# A nanobody against a UspA domain-containing protein

Target sequence: MPGSPRDLDAILAPIDGSDCSFRALEFATGMAAQYDATLDVVHVTDEESAATDDLRTRARTLLDAAAIPTDLEVVEELDLEFRPAEQVGKTVLHLVTDRGYDHVVMGHHGSGTFERALIGSAAETVVEADRVPVTIVP

Starting nanobody (both chains are numbered sequentially): EVKLVESGGGLVQPGGSLRLSCAASGSDPSLSLMGWYRQTPGKQRDLVADILGDDLTFYGDSVKGRFTISRDNTKNTVYLQMNSLKPEDTAVYYCYGHKNLRDKYWGQGTQVTVSS

Every structure and binding effect described here is computed, and none has been measured.

## Around the target's H94 helix

Q: My colleague thinks the L101I variant is predicted to bind more poorly than the starting nanobody. Is that so?

A: No, it is predicted to bind more strongly. In CDR3, leucine rests against the target's V75, H94 and L95. Isoleucine trades V75 for T91, and the binder's backbone here gains a hydrogen bond to target D98. Branching nearer the backbone may seat the loop better against the helix. This variant becomes the reference, the best design so far, on which new mutations are made.

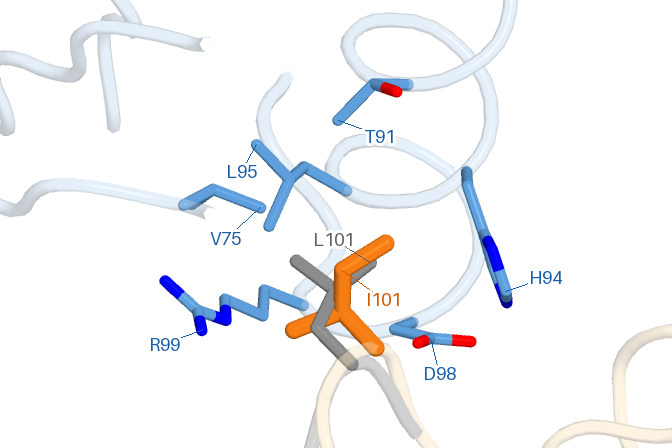
L101I near target V75, T91, H94, L95 and D98, with the old side chain gray, the new one orange and target residues blue. Throughout, dashed lines are the polar contacts of just the one model drawn; the description keeps to bonds found in a majority of the models.

Q: In the model, does L33Q leave the target more firmly bound than the reference does?

A: No, less firmly. This CDR1 leucine only grazes target H94, and with glutamine the complex has no reliable predicted arrangement. So light a contact does not explain the decline. The reference is unchanged.

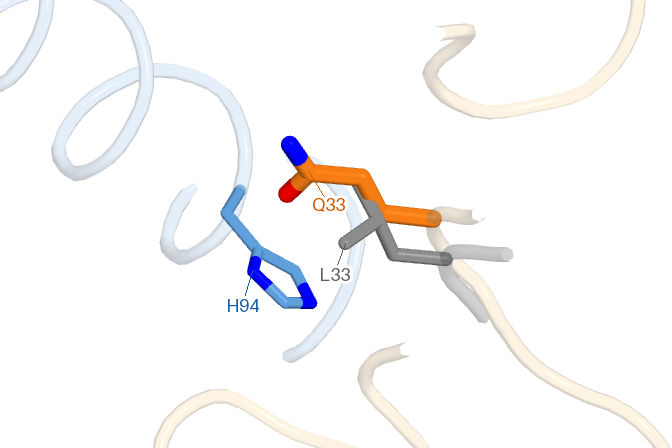
L33Q beside target H94.

Q: What do L52Q and F58D together predict for target engagement?

A: Probably much weaker engagement. In CDR2, L52 lies against the target's L93, H94 and T97, and F58 against its K90 and L93. The variant cannot be placed with confidence. Polar groups plausibly cover this surface poorly, though the pair does not reveal each mutation's share. Both are dropped.

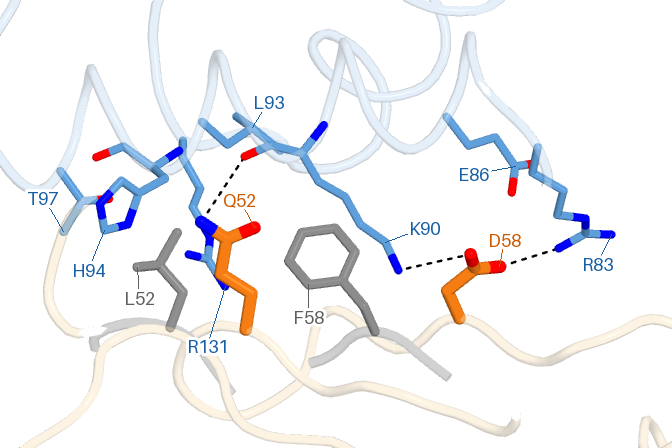
L52Q and F58D near target K90, L93, H94 and T97.

Q: Is the variant with I101L and K104R expected to keep, gain or lose binding?

A: It is likely to lose binding. In CDR3, the restored leucine still meets target T91, H94 and L95, but the backbone hydrogen bond to D98 disappears. Arginine bonds to the backbone of target E76, which lysine only brushed, while binder R102 loses its salt bridge to target E73. The result fits the earlier preference for isoleucine, but K104R's own effect is unresolved. Neither is kept.

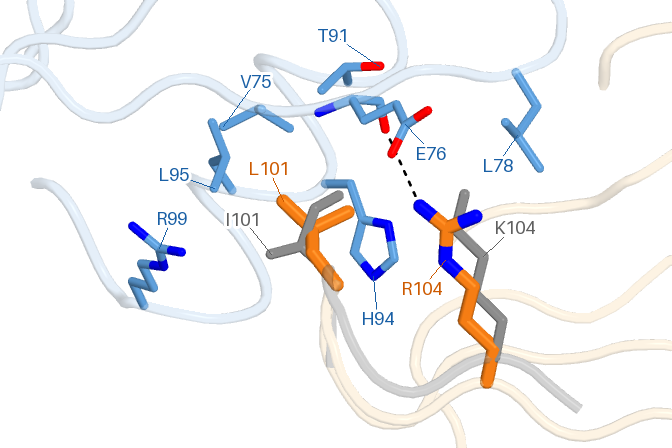
I101L and K104R near target E76, T91, H94 and L95.

Q: Is H98L predicted to strengthen or weaken binding?

A: Neither; predicted binding stays about the same. This CDR3 histidine both presses against target H94 and hydrogen-bonds to it. Leucine keeps only the packing, which suggests that the bond is dispensable. The reference retains histidine.

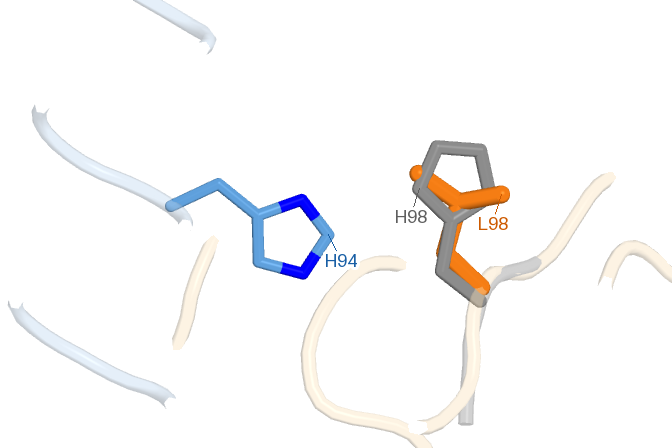
H98L beside target H94.

## CDR2 and the rim of the interface

Q: True or false: the Y59L variant is predicted to outperform the reference.

A: False, the two roughly tie. This CDR2 tyrosine has no lasting contact with the target, and leucine merely skims the target's R83. The position seems too peripheral for the swap to matter, and it is not adopted.

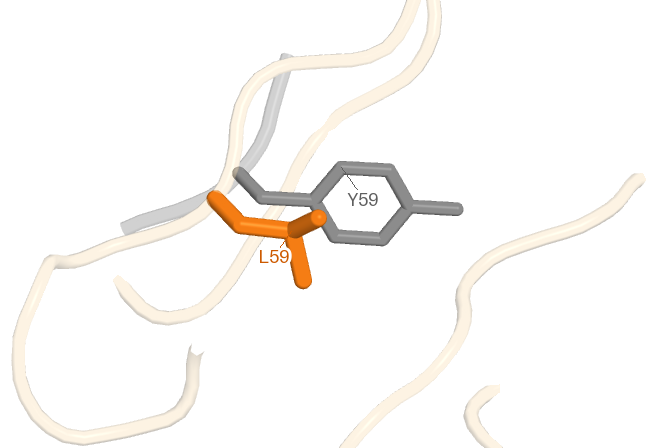
Y59L, with no target residue near enough to be drawn.

Q: Is my colleague correct that L52N lowers predicted binding relative to the reference?

A: Yes, and by a wide margin. Leucine covers the target's L93, H94 and T97, whereas asparagine yields no dependable model of the complex. The two are similar in size, so the likely problem is chemistry: an amide is costly to bury without suitable hydrogen-bond partners. Leucine stays.

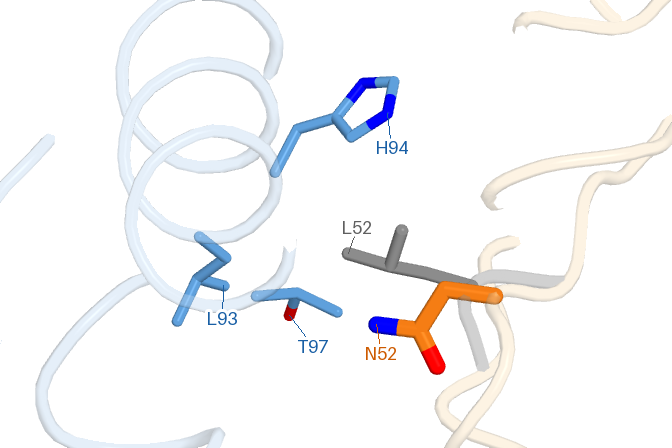
L52N laid onto the reference's pose, near target L93, H94 and T97.

Q: Is the target expected to be held more firmly with N100Y?

A: No, about as firmly. This CDR3 asparagine sits at the fringe of target H94 and D98. Tyrosine just reaches D98, and binder H98 loses its hydrogen bond to target H94. The larger ring apparently finds little to pack against, and the reference stands.

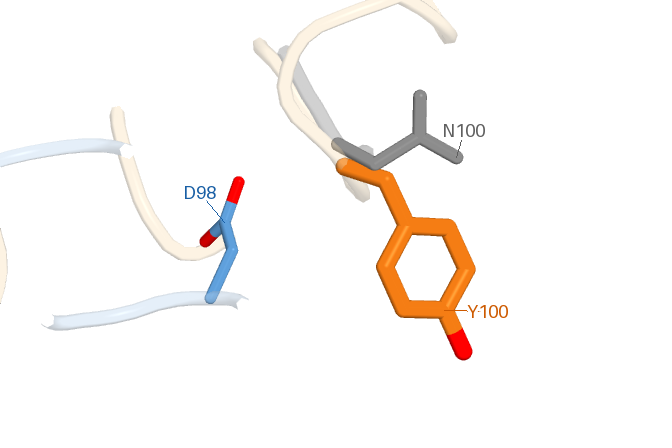
N100Y near target D98.

Q: What is the predicted consequence of L56R for target engagement?

A: Probably far weaker engagement. This CDR2 leucine nestles against the target's A129 and R131, and with arginine no binding geometry is convincing. A long, charged side chain may fit badly where leucine sat, and repulsion from target R131 could add to the cost. The mutation is discarded.

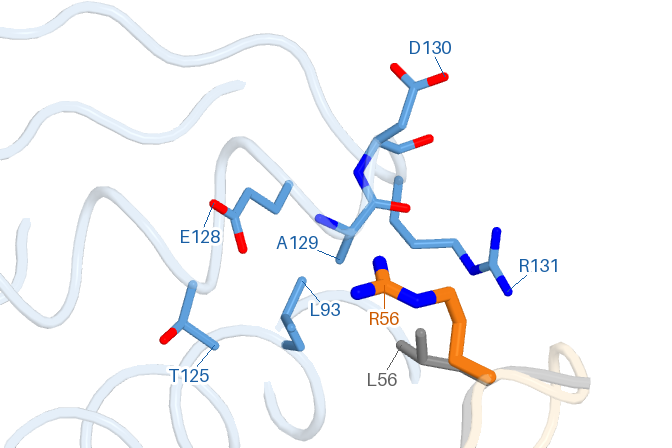
L56R laid onto the reference's pose, near target L93, A129 and R131.

Q: Should we expect the L56Y variant to keep, gain or lose binding?

A: It is likely to lose a great deal. Leucine's contacts with target A129 and R131 give way to an uncertain placement of the binder. Tyrosine is uncharged, so repulsion cannot be the whole story at this position. The site seems to favor a compact aliphatic shape, and leucine remains.

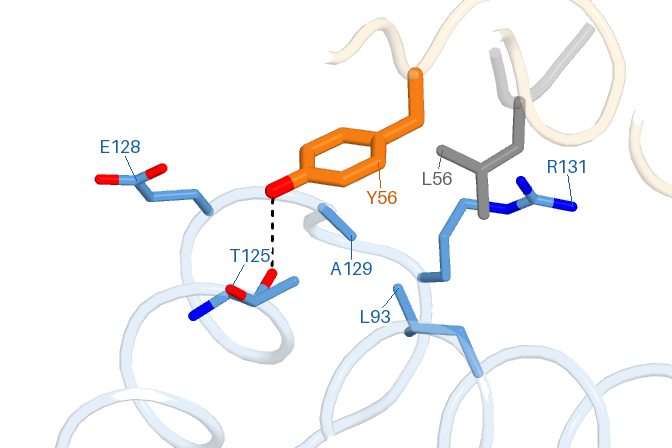
L56Y near target L93, A129 and R131.

## The acidic strand and the helical surface

Q: Does Y96R strengthen or weaken predicted binding?

A: It is predicted to strengthen it. At the base of CDR3, tyrosine makes no consistent target contact, while arginine lightly touches the target's E77. Binder L33 also settles against target H94, although binder H98 loses its hydrogen bond there. These small shifts do not fully explain the gain, but a positive charge plausibly suits the target's acidic stretch of E76, E77 and D79. This variant is the new reference.

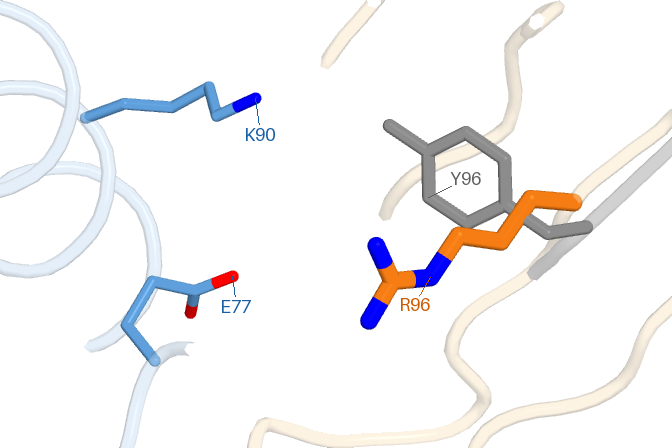
Y96R near target E77 and K90.

Q: True or false: L52A with F58Q would beat the reference in predicted binding.

A: False, it would fall far short. Binder L52 contacts target L93, H94 and T97, and binder F58 lies along target K90. With both replaced, no trustworthy complex emerges. Alanine removes most of the leucine's reach and glutamine removes the ring, so either could be responsible. The pair is set aside.

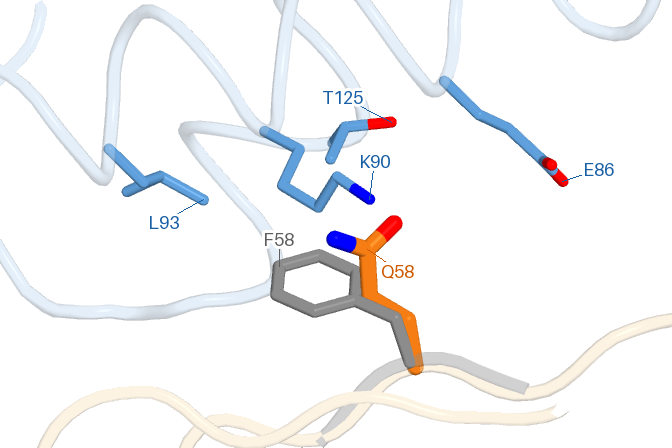
F58Q laid onto the reference's pose, near target E86, K90 and L93.

Q: My colleague expects F58Q alone to bind more poorly than the reference. Does the prediction agree?

A: Yes, it indicates much poorer binding. The ring's contact with target K90 is gone, and the binder's position is again unresolved. A lysine's long hydrocarbon stem can pack against a flat ring, which glutamine probably cannot replace. This mutation is enough for a large loss, so the previous variant says little about L52A. F58 is retained.

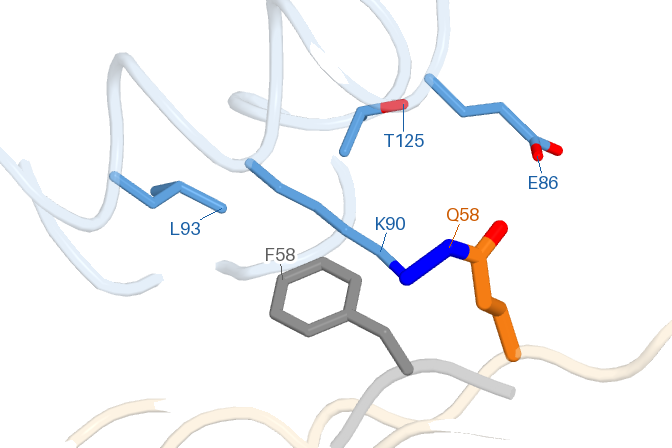
F58Q near target E86, K90 and L93.

Q: Do L33N and I101V together give a firmer predicted hold on the target?

A: No, a far looser one. In the reference, binder L33 rests on target H94, while binder I101 meets target T91, H94 and L95 and bonds through its backbone to D98. The variant has no well-defined bound arrangement. Valine is shorter and asparagine is polar, so both could reduce packing around H94, but their effects are not separated. Neither goes forward.

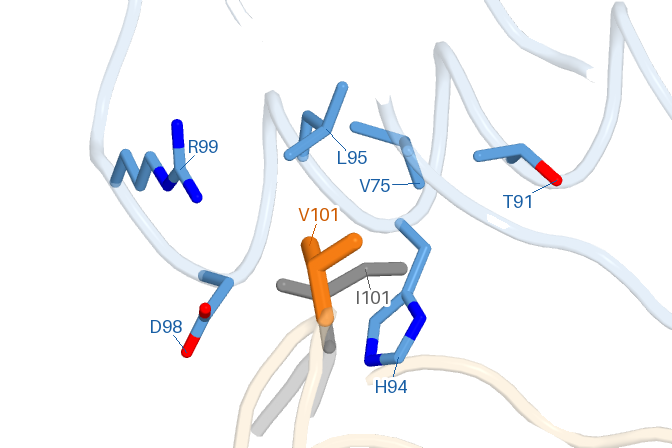
I101V near target V75, T91, H94 and L95.

Q: How is L56T predicted to affect target engagement?

A: It probably weakens engagement greatly. Leucine here spans the target's L93, A129 and R131, and the threonine variant cannot be positioned reliably. A smaller, polar side chain thus fares badly, as the larger arginine and tyrosine do, suggesting that both size and hydrophobicity matter. The reference keeps L56.

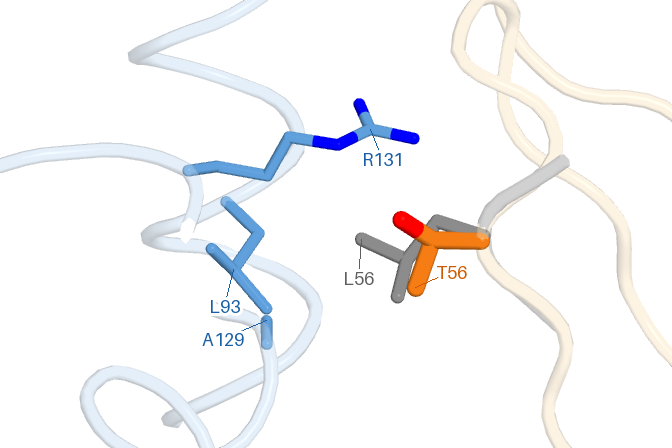
L56T laid onto the reference's pose, near target L93, A129 and R131.

## Where CDR1 and CDR3 meet the target

Q: Is the S32L variant expected to keep, gain or lose binding?

A: It is likely to gain binding. This CDR1 serine hydrogen-bonds to target H94 and D98, whereas leucine packs against both and reaches T97. Elsewhere, binder L33 loses its packing on target H94, and hydrogen bonds from binder Y37 to target D79 and from the binder's I101 backbone to target D98 disappear. Broader coverage of the helix seems to outweigh these losses, perhaps because water competes for exposed hydrogen bonds. This variant takes over as the reference.

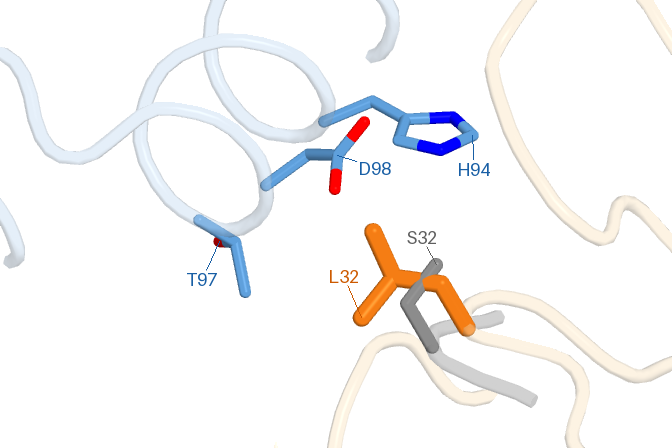
S32L near target H94, T97 and D98.

Q: Is K104D predicted to strengthen binding or to weaken it?

A: It is predicted to weaken it. The CDR3 lysine is in marginal contact with target E76 and E77, while aspartate only brushes target L78. Little direct contact is at stake, so the likelier cause is a negative charge replacing a positive one beside an acidic strand. Lysine stays.

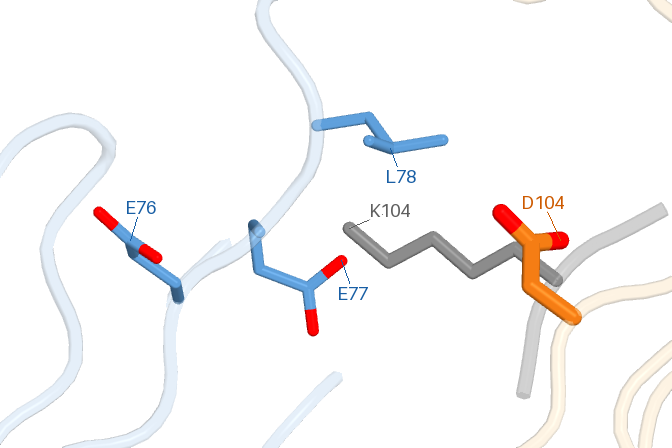
K104D near target E76, E77 and L78.

Q: True or false: the variant with L33Q and H98L is predicted to outperform the reference.

A: True, it comes out ahead. Binder Q33 hydrogen-bonds to target H94, which L33 hardly reached, and binder L98 preserves the packing on H94. Binder R96 also gains a salt bridge to target E77. In an earlier reference, L33Q alone lowers predicted binding and H98L alone is neutral. The gain may therefore depend on their pairing, on the S32L and Y96R now present, or on both. Both mutations are kept.

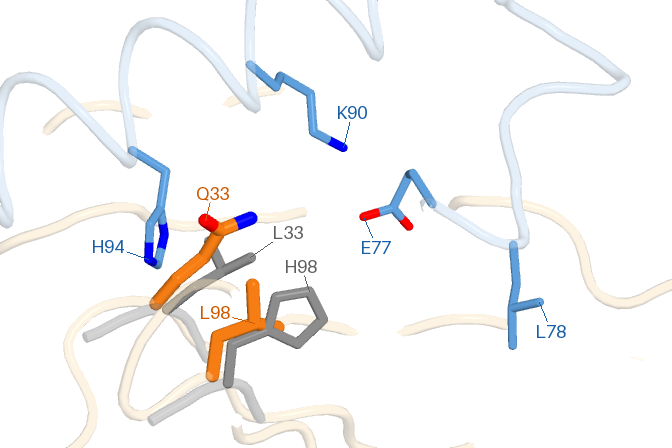
L33Q and H98L near target E77, K90 and H94.

## What this target wants from a binder

The best design overall carries S32L, L33Q, Y96R, H98L and L101I. It is predicted to bind far better than the starting nanobody, with a confidently modelled interface.

Final sequence: EVKLVESGGGLVQPGGSLRLSCAASGSDPSLLQMGWYRQTPGKQRDLVADILGDDLTFYGDSVKGRFTISRDNTKNTVYLQMNSLKPEDTAVYYCRGLKNIRDKYWGQGTQVTVSS

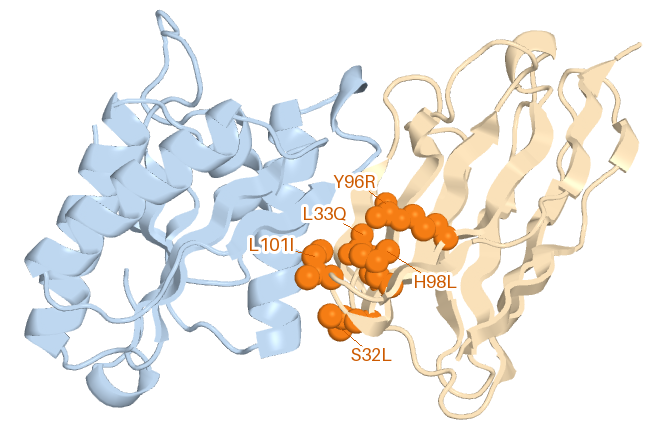
The final complex, with the target pale blue, the binder pale orange and the side chains that differ from the start as orange spheres.

The predictions favor nonpolar coverage of the target helix around H94. Binder L32, L52, L98 and I101 all pack against that histidine. Leucine is preferred to serine at binder position 32, and isoleucine to leucine at 101. Glutamine at 33 can add a hydrogen bond, but is favored only in the final combination.

CDR2 appears least tolerant of change. The predictions favor keeping binder L52 against target L93, H94 and T97, L56 against target L93, A129 and R131, and F58 against target K90 and L93. Binder positions 59 and 100 seem indifferent to the swaps tried.

Complementary charges surround this packing. In the final model, binder R96, R102 and K104 pair with the target's acidic E73, E77 and D79. Binder D50, D55 and D61 pair with target K90, R131 and R83, respectively, although no variant tests those aspartates.

The predictions argue against polar replacements at binder positions 52 and 58, against larger or more polar side chains at 56, and against a negative charge at 104, next to the target's acidic strand.